Interviewer: A lone phenylalanine sits among the helices of this site, on an HK97 gp10 family phage protein from Advenella. The binder is an 80-residue miniprotein.

The target sequence is MADIDIKGIDNVLNTLNKLPRDVASSSQGGMVNLSMRKGARLIQAKQKVMLQASIDKNGSESTGLLMKNLQIKRGRTNNGHKLVLTVRRKSYPKKEGQKKAATTRQTAQLMEYGSSHQPEQPWVRPAFVATASTSIATITDDLKKRVDKAAQKYLSEGK

The starting binder is MKKKKKKVKGRYIVTIIPFLSKPNGIPPVLKLYELDKEELEELDKIEEKKDKKKKNDEDEDEDFSEEEIEFFDRIEEELQ

Modelled complex:
């Protein structure tokens, strides 16, 4: 049950699609992307809190590299935009006898799911659960405000 | 070729599917997707190539490369 649908956002997206492109001085994808970043930042902030708590419970093996490399990436599809919260891949220094250095993504996985030697201390799954509804509301509200502002600017300039 | 994949430990992708043009206006859908081992290796190769070409000293917010866009578009289709 990881998927969450938004009912109120359809009305905002339909309105955005009907605005003339010259009313929105930037592309329509620009407003959507900006609003989605606000929602993504709420999730990432919770990820950081949960990750720090997990590190504290297990003792510090972290150089801070994982925390420093939580990232939000953005991109386009053929018909829109998406944001992805992920971990930027960085390598730790090699330890004696290792063929390959450990990476931030391996550490993220170890913290989330644990191993035979370490209990899991999840930080991604609970951050998602804790913030999903608030993030959707934040995206919806911010996008509505941006669309309303663009429409108001159009009306005031048409006078 | 939709094959049920055995769960592989841990992935942390939240995909927000933004505004699409008519008639494909789909609202944002927050998703948590777990990459399998092969998908993670593919993403690692894409990003390792990027690191070699260019030092990535930018902020936490950055654009996808074209290869990353194609990868995540493929993942999004698998979620359907």
């Amino acid at each position: 049950m990881a998927d969450i649908d938004i009912k109120g956002i359809d009305n905002v997206l339909n309105t955005l699609n009907k605005l003339p492109r010259d009313v929105a001085s930037s592309s329509q994808g620009g407003m959507v992307n900006l609003s989605m970043r606000k929602g993504a930042r709420l999730i990432q902030a919770k990820q950081k809190v949960m990750l720090q708590a997990s590190i504290d419970k297990n003792g510090s093996e972290s150089t801070g590299l994982l925390m420093k490399n939580l990232q939000i990436k953005r991109g386009r599809t053929n018909n829109g935009h998406k944001l992805v919260l992920t971990v930027r891949r960085k390598s730790y220094p090699k330890k004696e006898g290792q063929k390959k250095a450990a990476t931030t993504r391996q550490t993220a996985q170890l913290m989330e799911y644990g191993s035979s030697h370490q209990p899991e201390q999840p930080w991604v799954r609970p951050a998602f659960v804790a913030t999903a509804s608030t993030s959707i509301a934040t995206i919806t509200d911010d996008l509505k405000k941006r669309v309303d502002k663009a429409a108001q600017k159009y009306l005031s300039e048409g006078k | 070729m939709k094959k049920k994949k055995k769960k592989v430990k841990g992935r942390y992708i939240v995909t927000i599917i933004p505004f699409l043009s008519k008639p494909n206006g789909i609202p944002p859908v927050l998703k948590l997707y777990e990459l399998d081992k092969e998908e993670l290796e593919e993403l690692d190769k894409i990003e390792e190539k990027k690191d070699k070409k260019k030092k990535n000293d930018e902020d936490e917010d950055e654009d996808f490369s074209e290869e990353e866009i194609e990868f995540f578009d493929r993942i999004e289709e698998e979620l359907q």

How should we read the changes?

Designer: All structures and effects are computed, with no experimental confirmation. Each trial is compared with the parent sequence, the best binder so far.

Interviewer: What happens with Phe19→Leu + Asp73→Gly?

Designer: The pair is predicted to be harmless. In the parent, Phe19 touches target Leu13 and Asp73 forms a salt bridge with target Lys82. The variant's placement is uncertain, so its contacts offer no explanation.

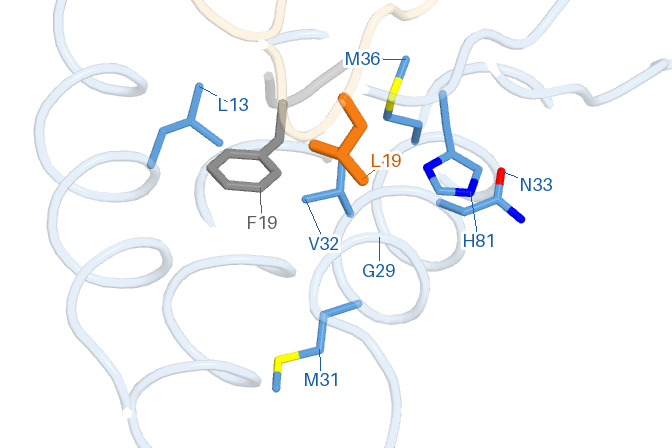
Phe19→Leu, laid onto the earlier pose near target Leu13 and Met36, with the old side chain gray, the new orange and target residues blue. Each close-up shows one of several predicted models, with close polar atoms joined by dashes; the description keeps to bonds found in a majority of the models.

Interviewer: And Tyr12→Leu?

Designer: The modelled interaction is about unchanged. This strand position trades target Glu112, Tyr113 and Val124 for Arg105, while binder Phe19 reaches target Leu143, perhaps compensating.

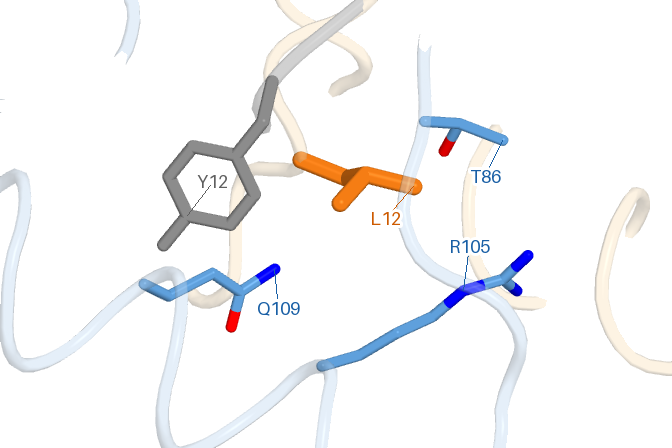
Tyr12→Leu near target Thr86, Arg105 and Gln109, with the old binder laid onto the new pose.

Interviewer: Pro28→Met + Leu40→Glu + Glu60→Phe + Phe64→Asn?

Designer: The calculation disfavors them, and gives no reliable pose. In the parent, Pro28 rests on target Ile6 and Ile9, and Phe64 covers target Lys73 to Gly75 and Val84. Losing that packing may matter, but no change is isolated.

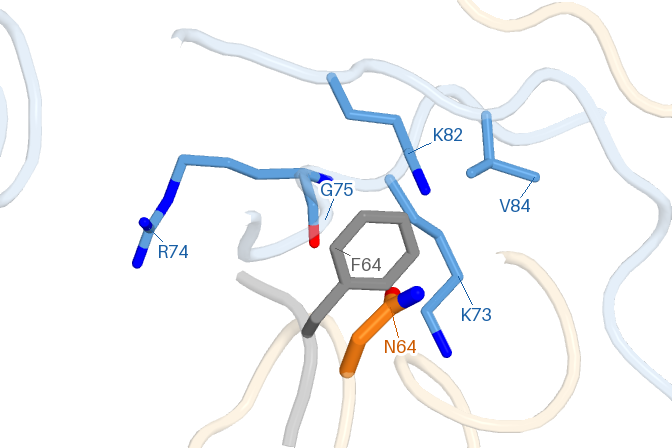
Phe64→Asn beside target Lys73, Arg74, Gly75 and Val84.

Interviewer: What about Asp61→Glu?

Designer: It is predicted to be neutral. Asp61 pairs with target Arg37 and Arg41. Glutamate keeps the charge, though the pose is too doubtful to say whether those bridges survive.

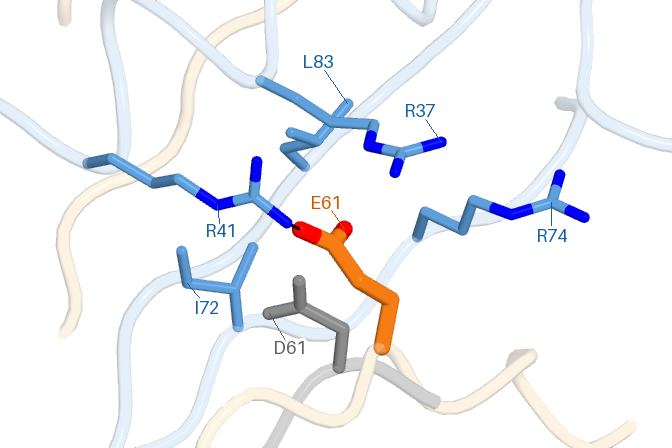
Asp61→Glu near target Arg37 and Arg41.

Interviewer: Tyr12→Leu + Thr15→Val + Asp44→Glu + Phe64→Leu?

Designer: This is predicted to bind much more tightly, and becomes the parent sequence. The binder's first strand appears to slip by one residue: Val15 takes over from Val14, hydrogen bonding to the backbone of target Leu85 and nestling against Leu85 and Phe128. That greasy patch should suit valine better than polar threonine.

On the binder's first helix, the longer Glu44 bridges target Arg89 as well as Arg105. Leu64 keeps the phenylalanine's contacts, and Leu12 again meets target Arg105. The credit belongs to the group.

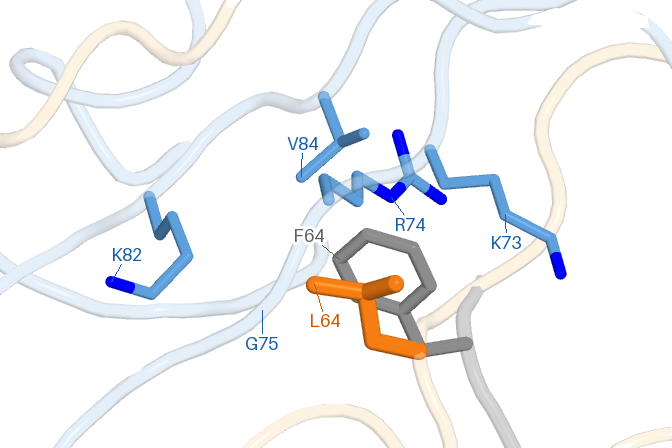
Phe64→Leu against target Lys73, Arg74, Gly75 and Val84.

Interviewer: On that parent, Ile17→Trp + Asp61→Glu?

Designer: They are predicted to destabilize the complex greatly, leaving no trustworthy pose. Ile17, on the strand, fits against target Met36 and Ala40. Since Asp61→Glu is neutral in the starting binder, I suspect tryptophan's bulk.

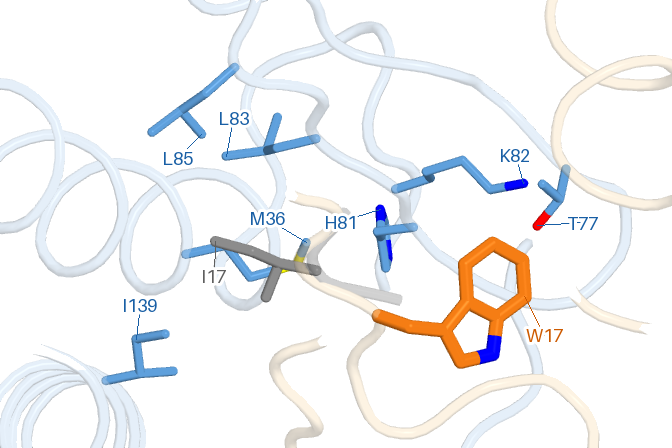
Ile17→Trp among target Met36, Leu83, Leu85 and Ile139.

Interviewer: Leu32→Val?

Designer: The modelled interaction gets weaker. From the binder's second strand, leucine spans target Arg125 and Phe128. Valine keeps only Phe128, so it is probably too short.

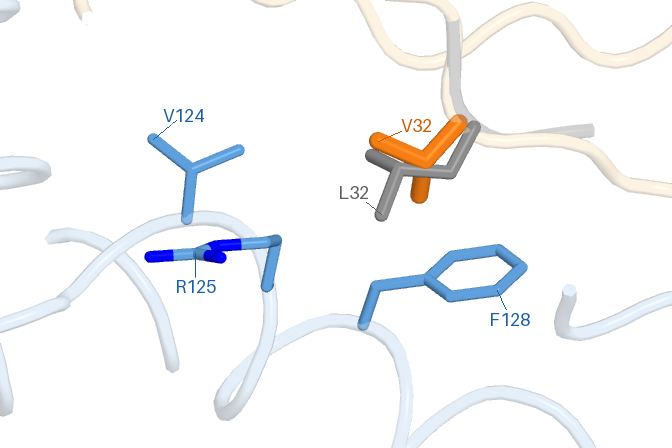
Leu32→Val beside target Arg125 and Phe128.

Interviewer: How about Leu12→Ser + Glu60→Ala + Glu62→Pro + Glu76→His?

Designer: The set is predicted to be harmful. Ser12 lets go of target Arg105. Pro62 keeps backbone pairing with target Arg74 but loses the Gln71 hydrogen bond and Arg88 salt bridge, and His76 loses the bridge to target Lys82. Stripping acids from such a basic surface is a plausible cause.

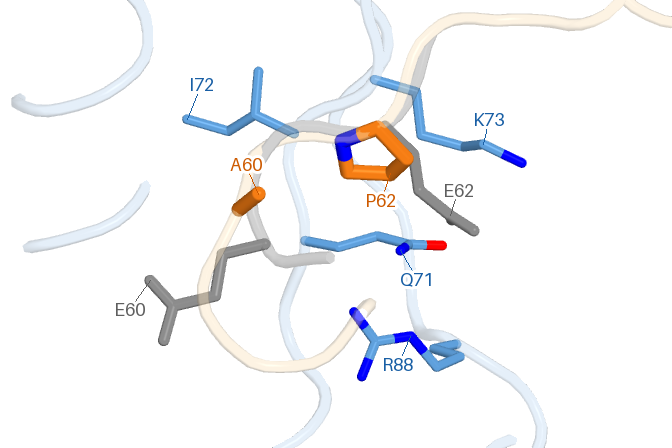
Glu62→Pro + Glu60→Ala near target Gln71, Lys73 and Arg88.

Interviewer: Ile17→Phe + Ser21→Gly + Leu40→Tyr + Ile69→Val?

Designer: This variant is predicted to bind more weakly. Phe17 touches more of the target, including Ile43 and Ile139, and Tyr40 reaches target Gln109. However, Gly21 loses the backbone bond to target Asn79, and Glu44 stops leaning on target Arg89. Extra contact need not mean a better fit.

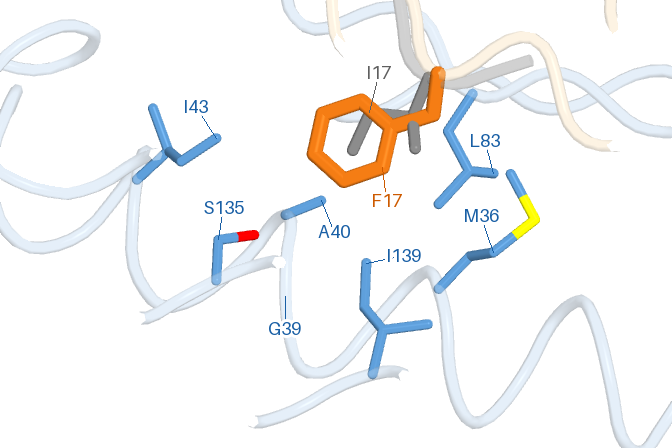
Ile17→Phe among target Met36, Ala40, Ile43 and Ile139.

Interviewer: Arg11→Asn + Leu20→Met?

Designer: The calculation disfavors the pair. Position 11 only grazes the target either way, whereas Met20 gives up leucine's contact with target Asn79, which may be the cost.

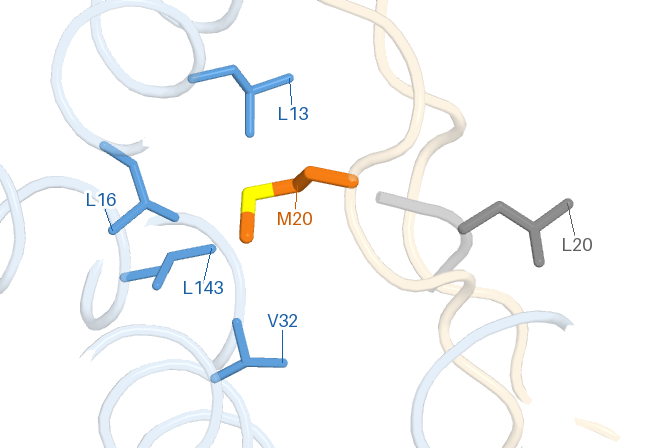
Leu20→Met near target Leu13, Leu16 and Val32, with the old binder laid onto the new pose.

Interviewer: Asp63→Asn + Asp73→Phe?

Designer: They are predicted to destabilize the complex. The salt bridges to target Arg74 and Lys82, respectively, both disappear. Asp73→Gly is tolerated in the earlier pair, so position 73 alone may not explain this.

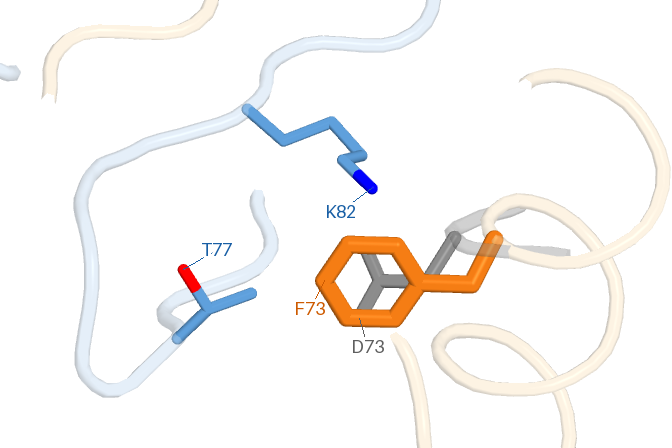
Asp73→Phe near target Thr77 and Lys82.

Interviewer: Val15→Ile + Glu58→Asp?

Designer: The modelled interaction gets stronger, and both enter the parent sequence. Ile15 keeps target Leu85 and Phe128 and adds Ile43 and Val124. Loop position 58 has no stable contact before or after, so isoleucine's fuller hydrophobic fit is the likelier reason.

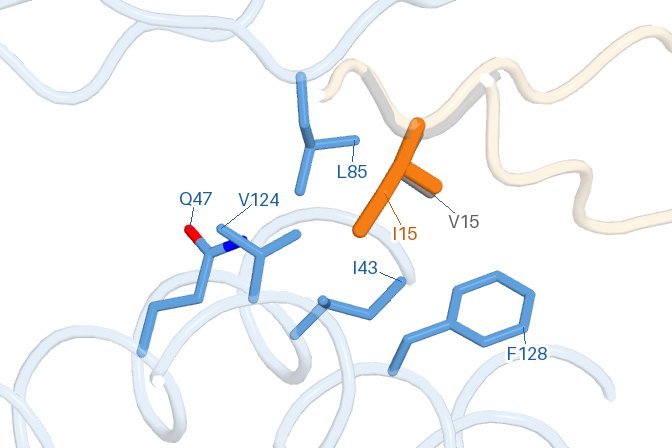
Val15→Ile among target Ile43, Leu85, Val124 and Phe128.

Interviewer: Leu64→Met?

Designer: It is predicted to stabilize the complex and is carried forward. Methionine still lies along target Lys73 to Gly75, and its long, flexible side chain also reaches Lys82. Binder Glu47 gains a bridge to target Lys73, and binder Lys50 no longer crowds that like charge. These gains seem to outweigh some lost packing at binder Ile15 and Leu32.

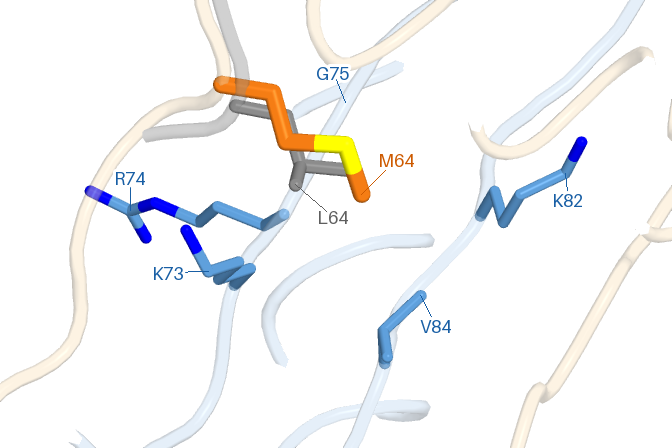
Leu64→Met beside target Lys73, Arg74, Gly75 and Lys82.

Interviewer: Pro28→Lys + Glu47→Ala + Asp61→Asn + Glu76→Asp?

Designer: This is predicted to bind far more weakly. Loop position 28 abandons target Ile136 and Ile139 for a bridge to Asp3. Ala47 loses the bridges to target Lys73 and Arg105, and Asn61 keeps only a hydrogen bond to target Arg37. Asp76 still pairs with target Lys82. Lost packing and lost charge could both contribute.

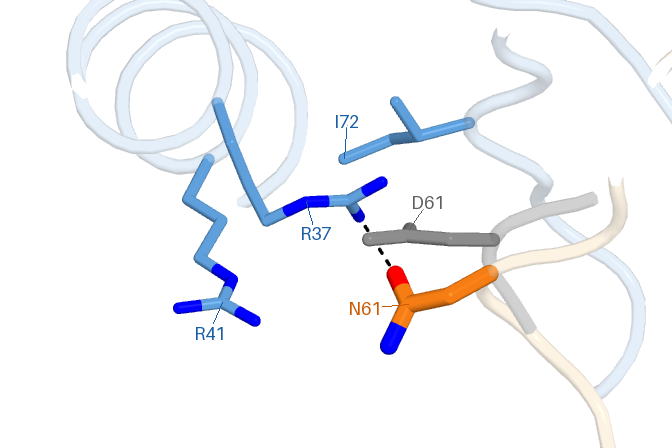
Asp61→Asn near target Arg37 and Arg41.

Interviewer: Ile17→Ala?

Designer: It is predicted to be harmful. The backbone bond to target Leu83 remains, but side-chain contact with Met36, Ala40 and Leu85 vanishes, presumably leaving a hollow.

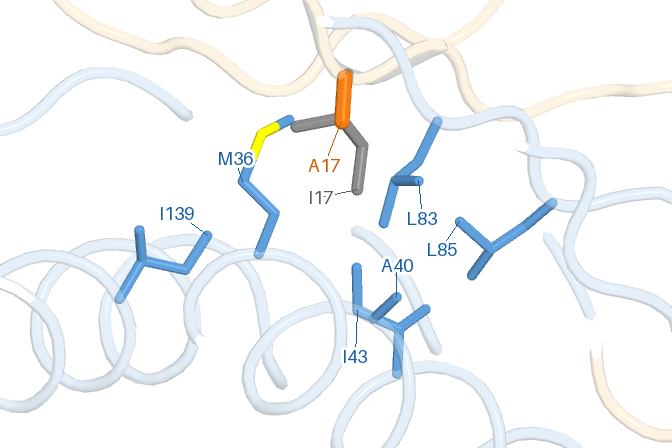
Ile17→Ala among target Met36, Ala40, Leu83 and Leu85.

Interviewer: Gly25→Tyr?

Designer: The calculation is indifferent, so the parent stays. Where this loop glycine only brushes target Asp10, tyrosine settles against Leu16, Asn17 and Val32. Binder Pro28 and Leu40 lose target Ile139 and Arg105, respectively, perhaps cancelling the gain.

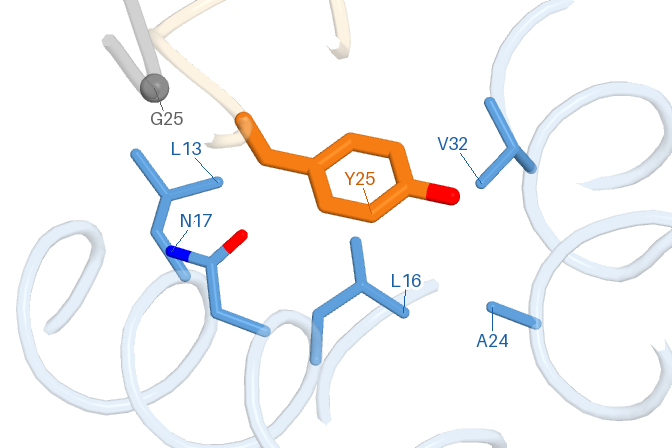
Gly25→Tyr against target Leu16, Asn17 and Val32.

Interviewer: Ile69→His?

Designer: The modelled interaction gets weaker. From the binder's second helix, histidine keeps target Gly75 and adds packing and a hydrogen bond at Arg76. The contacts don't explain the decline.

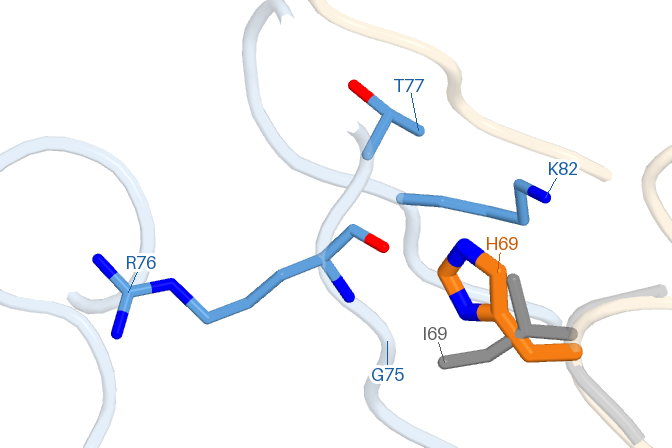
Ile69→His beside target Gly75 and Arg76.

Interviewer: Phe19→Ile + Gly25→Asp?

Designer: The calculation strongly disfavors them. In this parent, Phe19 sits among target Ile9, Leu13, Val32, Met36 and Leu143, while isoleucine keeps only the backbone bond to target His81. Asp25 hardly meets the target. The lost ring is the likely cause. The tolerated Phe19→Leu belongs to the starting binder, where the ring touches only target Leu13.

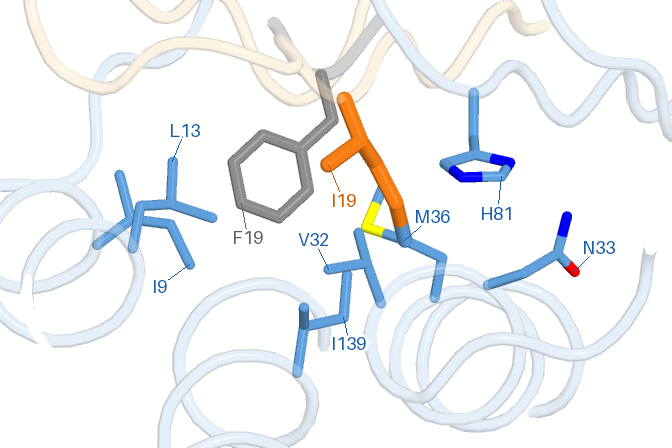
Phe19→Ile among target Ile9, Leu13, Val32 and Met36.

Interviewer: Which binder comes out best?

Designer: The one carrying Tyr12→Leu + Thr15→Ile + Asp44→Glu + Glu58→Asp + Phe64→Met. It is predicted to bind far more tightly than the start, with a confidently modelled interface.

Its sequence is MKKKKKKVKGRLIVIIIPFLSKPNGIPPVLKLYELDKEELEELEKIEEKKDKKKKNDDDEDEDMSEEEIEFFDRIEEELQ

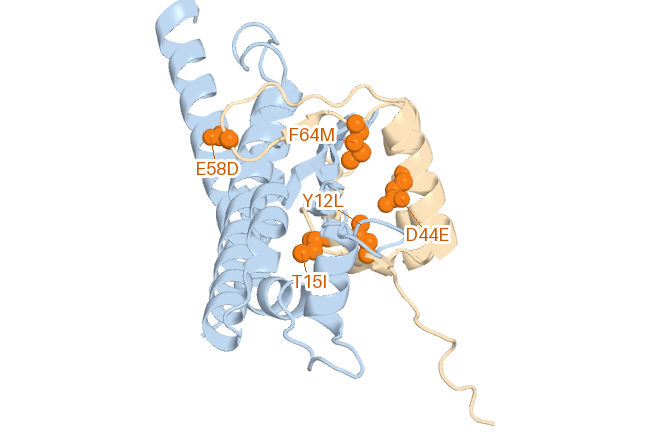
The final complex, with the target pale blue, the binder pale orange and side chains that differ from the start as orange spheres.

Interviewer: So what does this target want?

Designer: The predictions favor a binder strand paired with target His81, Leu83 and Leu85, presenting hydrophobic side chains of fitting size: isoleucine at 15 against target Val124 and Phe128, isoleucine at 17 against Met36 and Ala40, and phenylalanine at 19 toward Leu13 and Val32. They also favor leucine at binder position 32 beside target Phe128, and methionine at 64 along target Lys73 to Gly75.

Around that core, the favored designs keep acids at binder positions 44, 47, 61, 62, 63 and 76, facing the target's arginines and lysines, though the evidence there comes from combined changes. The calculations argue against shrinking 17 or 32 and against histidine at 69. Less directly, they warn against aromatic bulk at 17, losing the ring at 19, replacing Pro28, or removing several acids at once.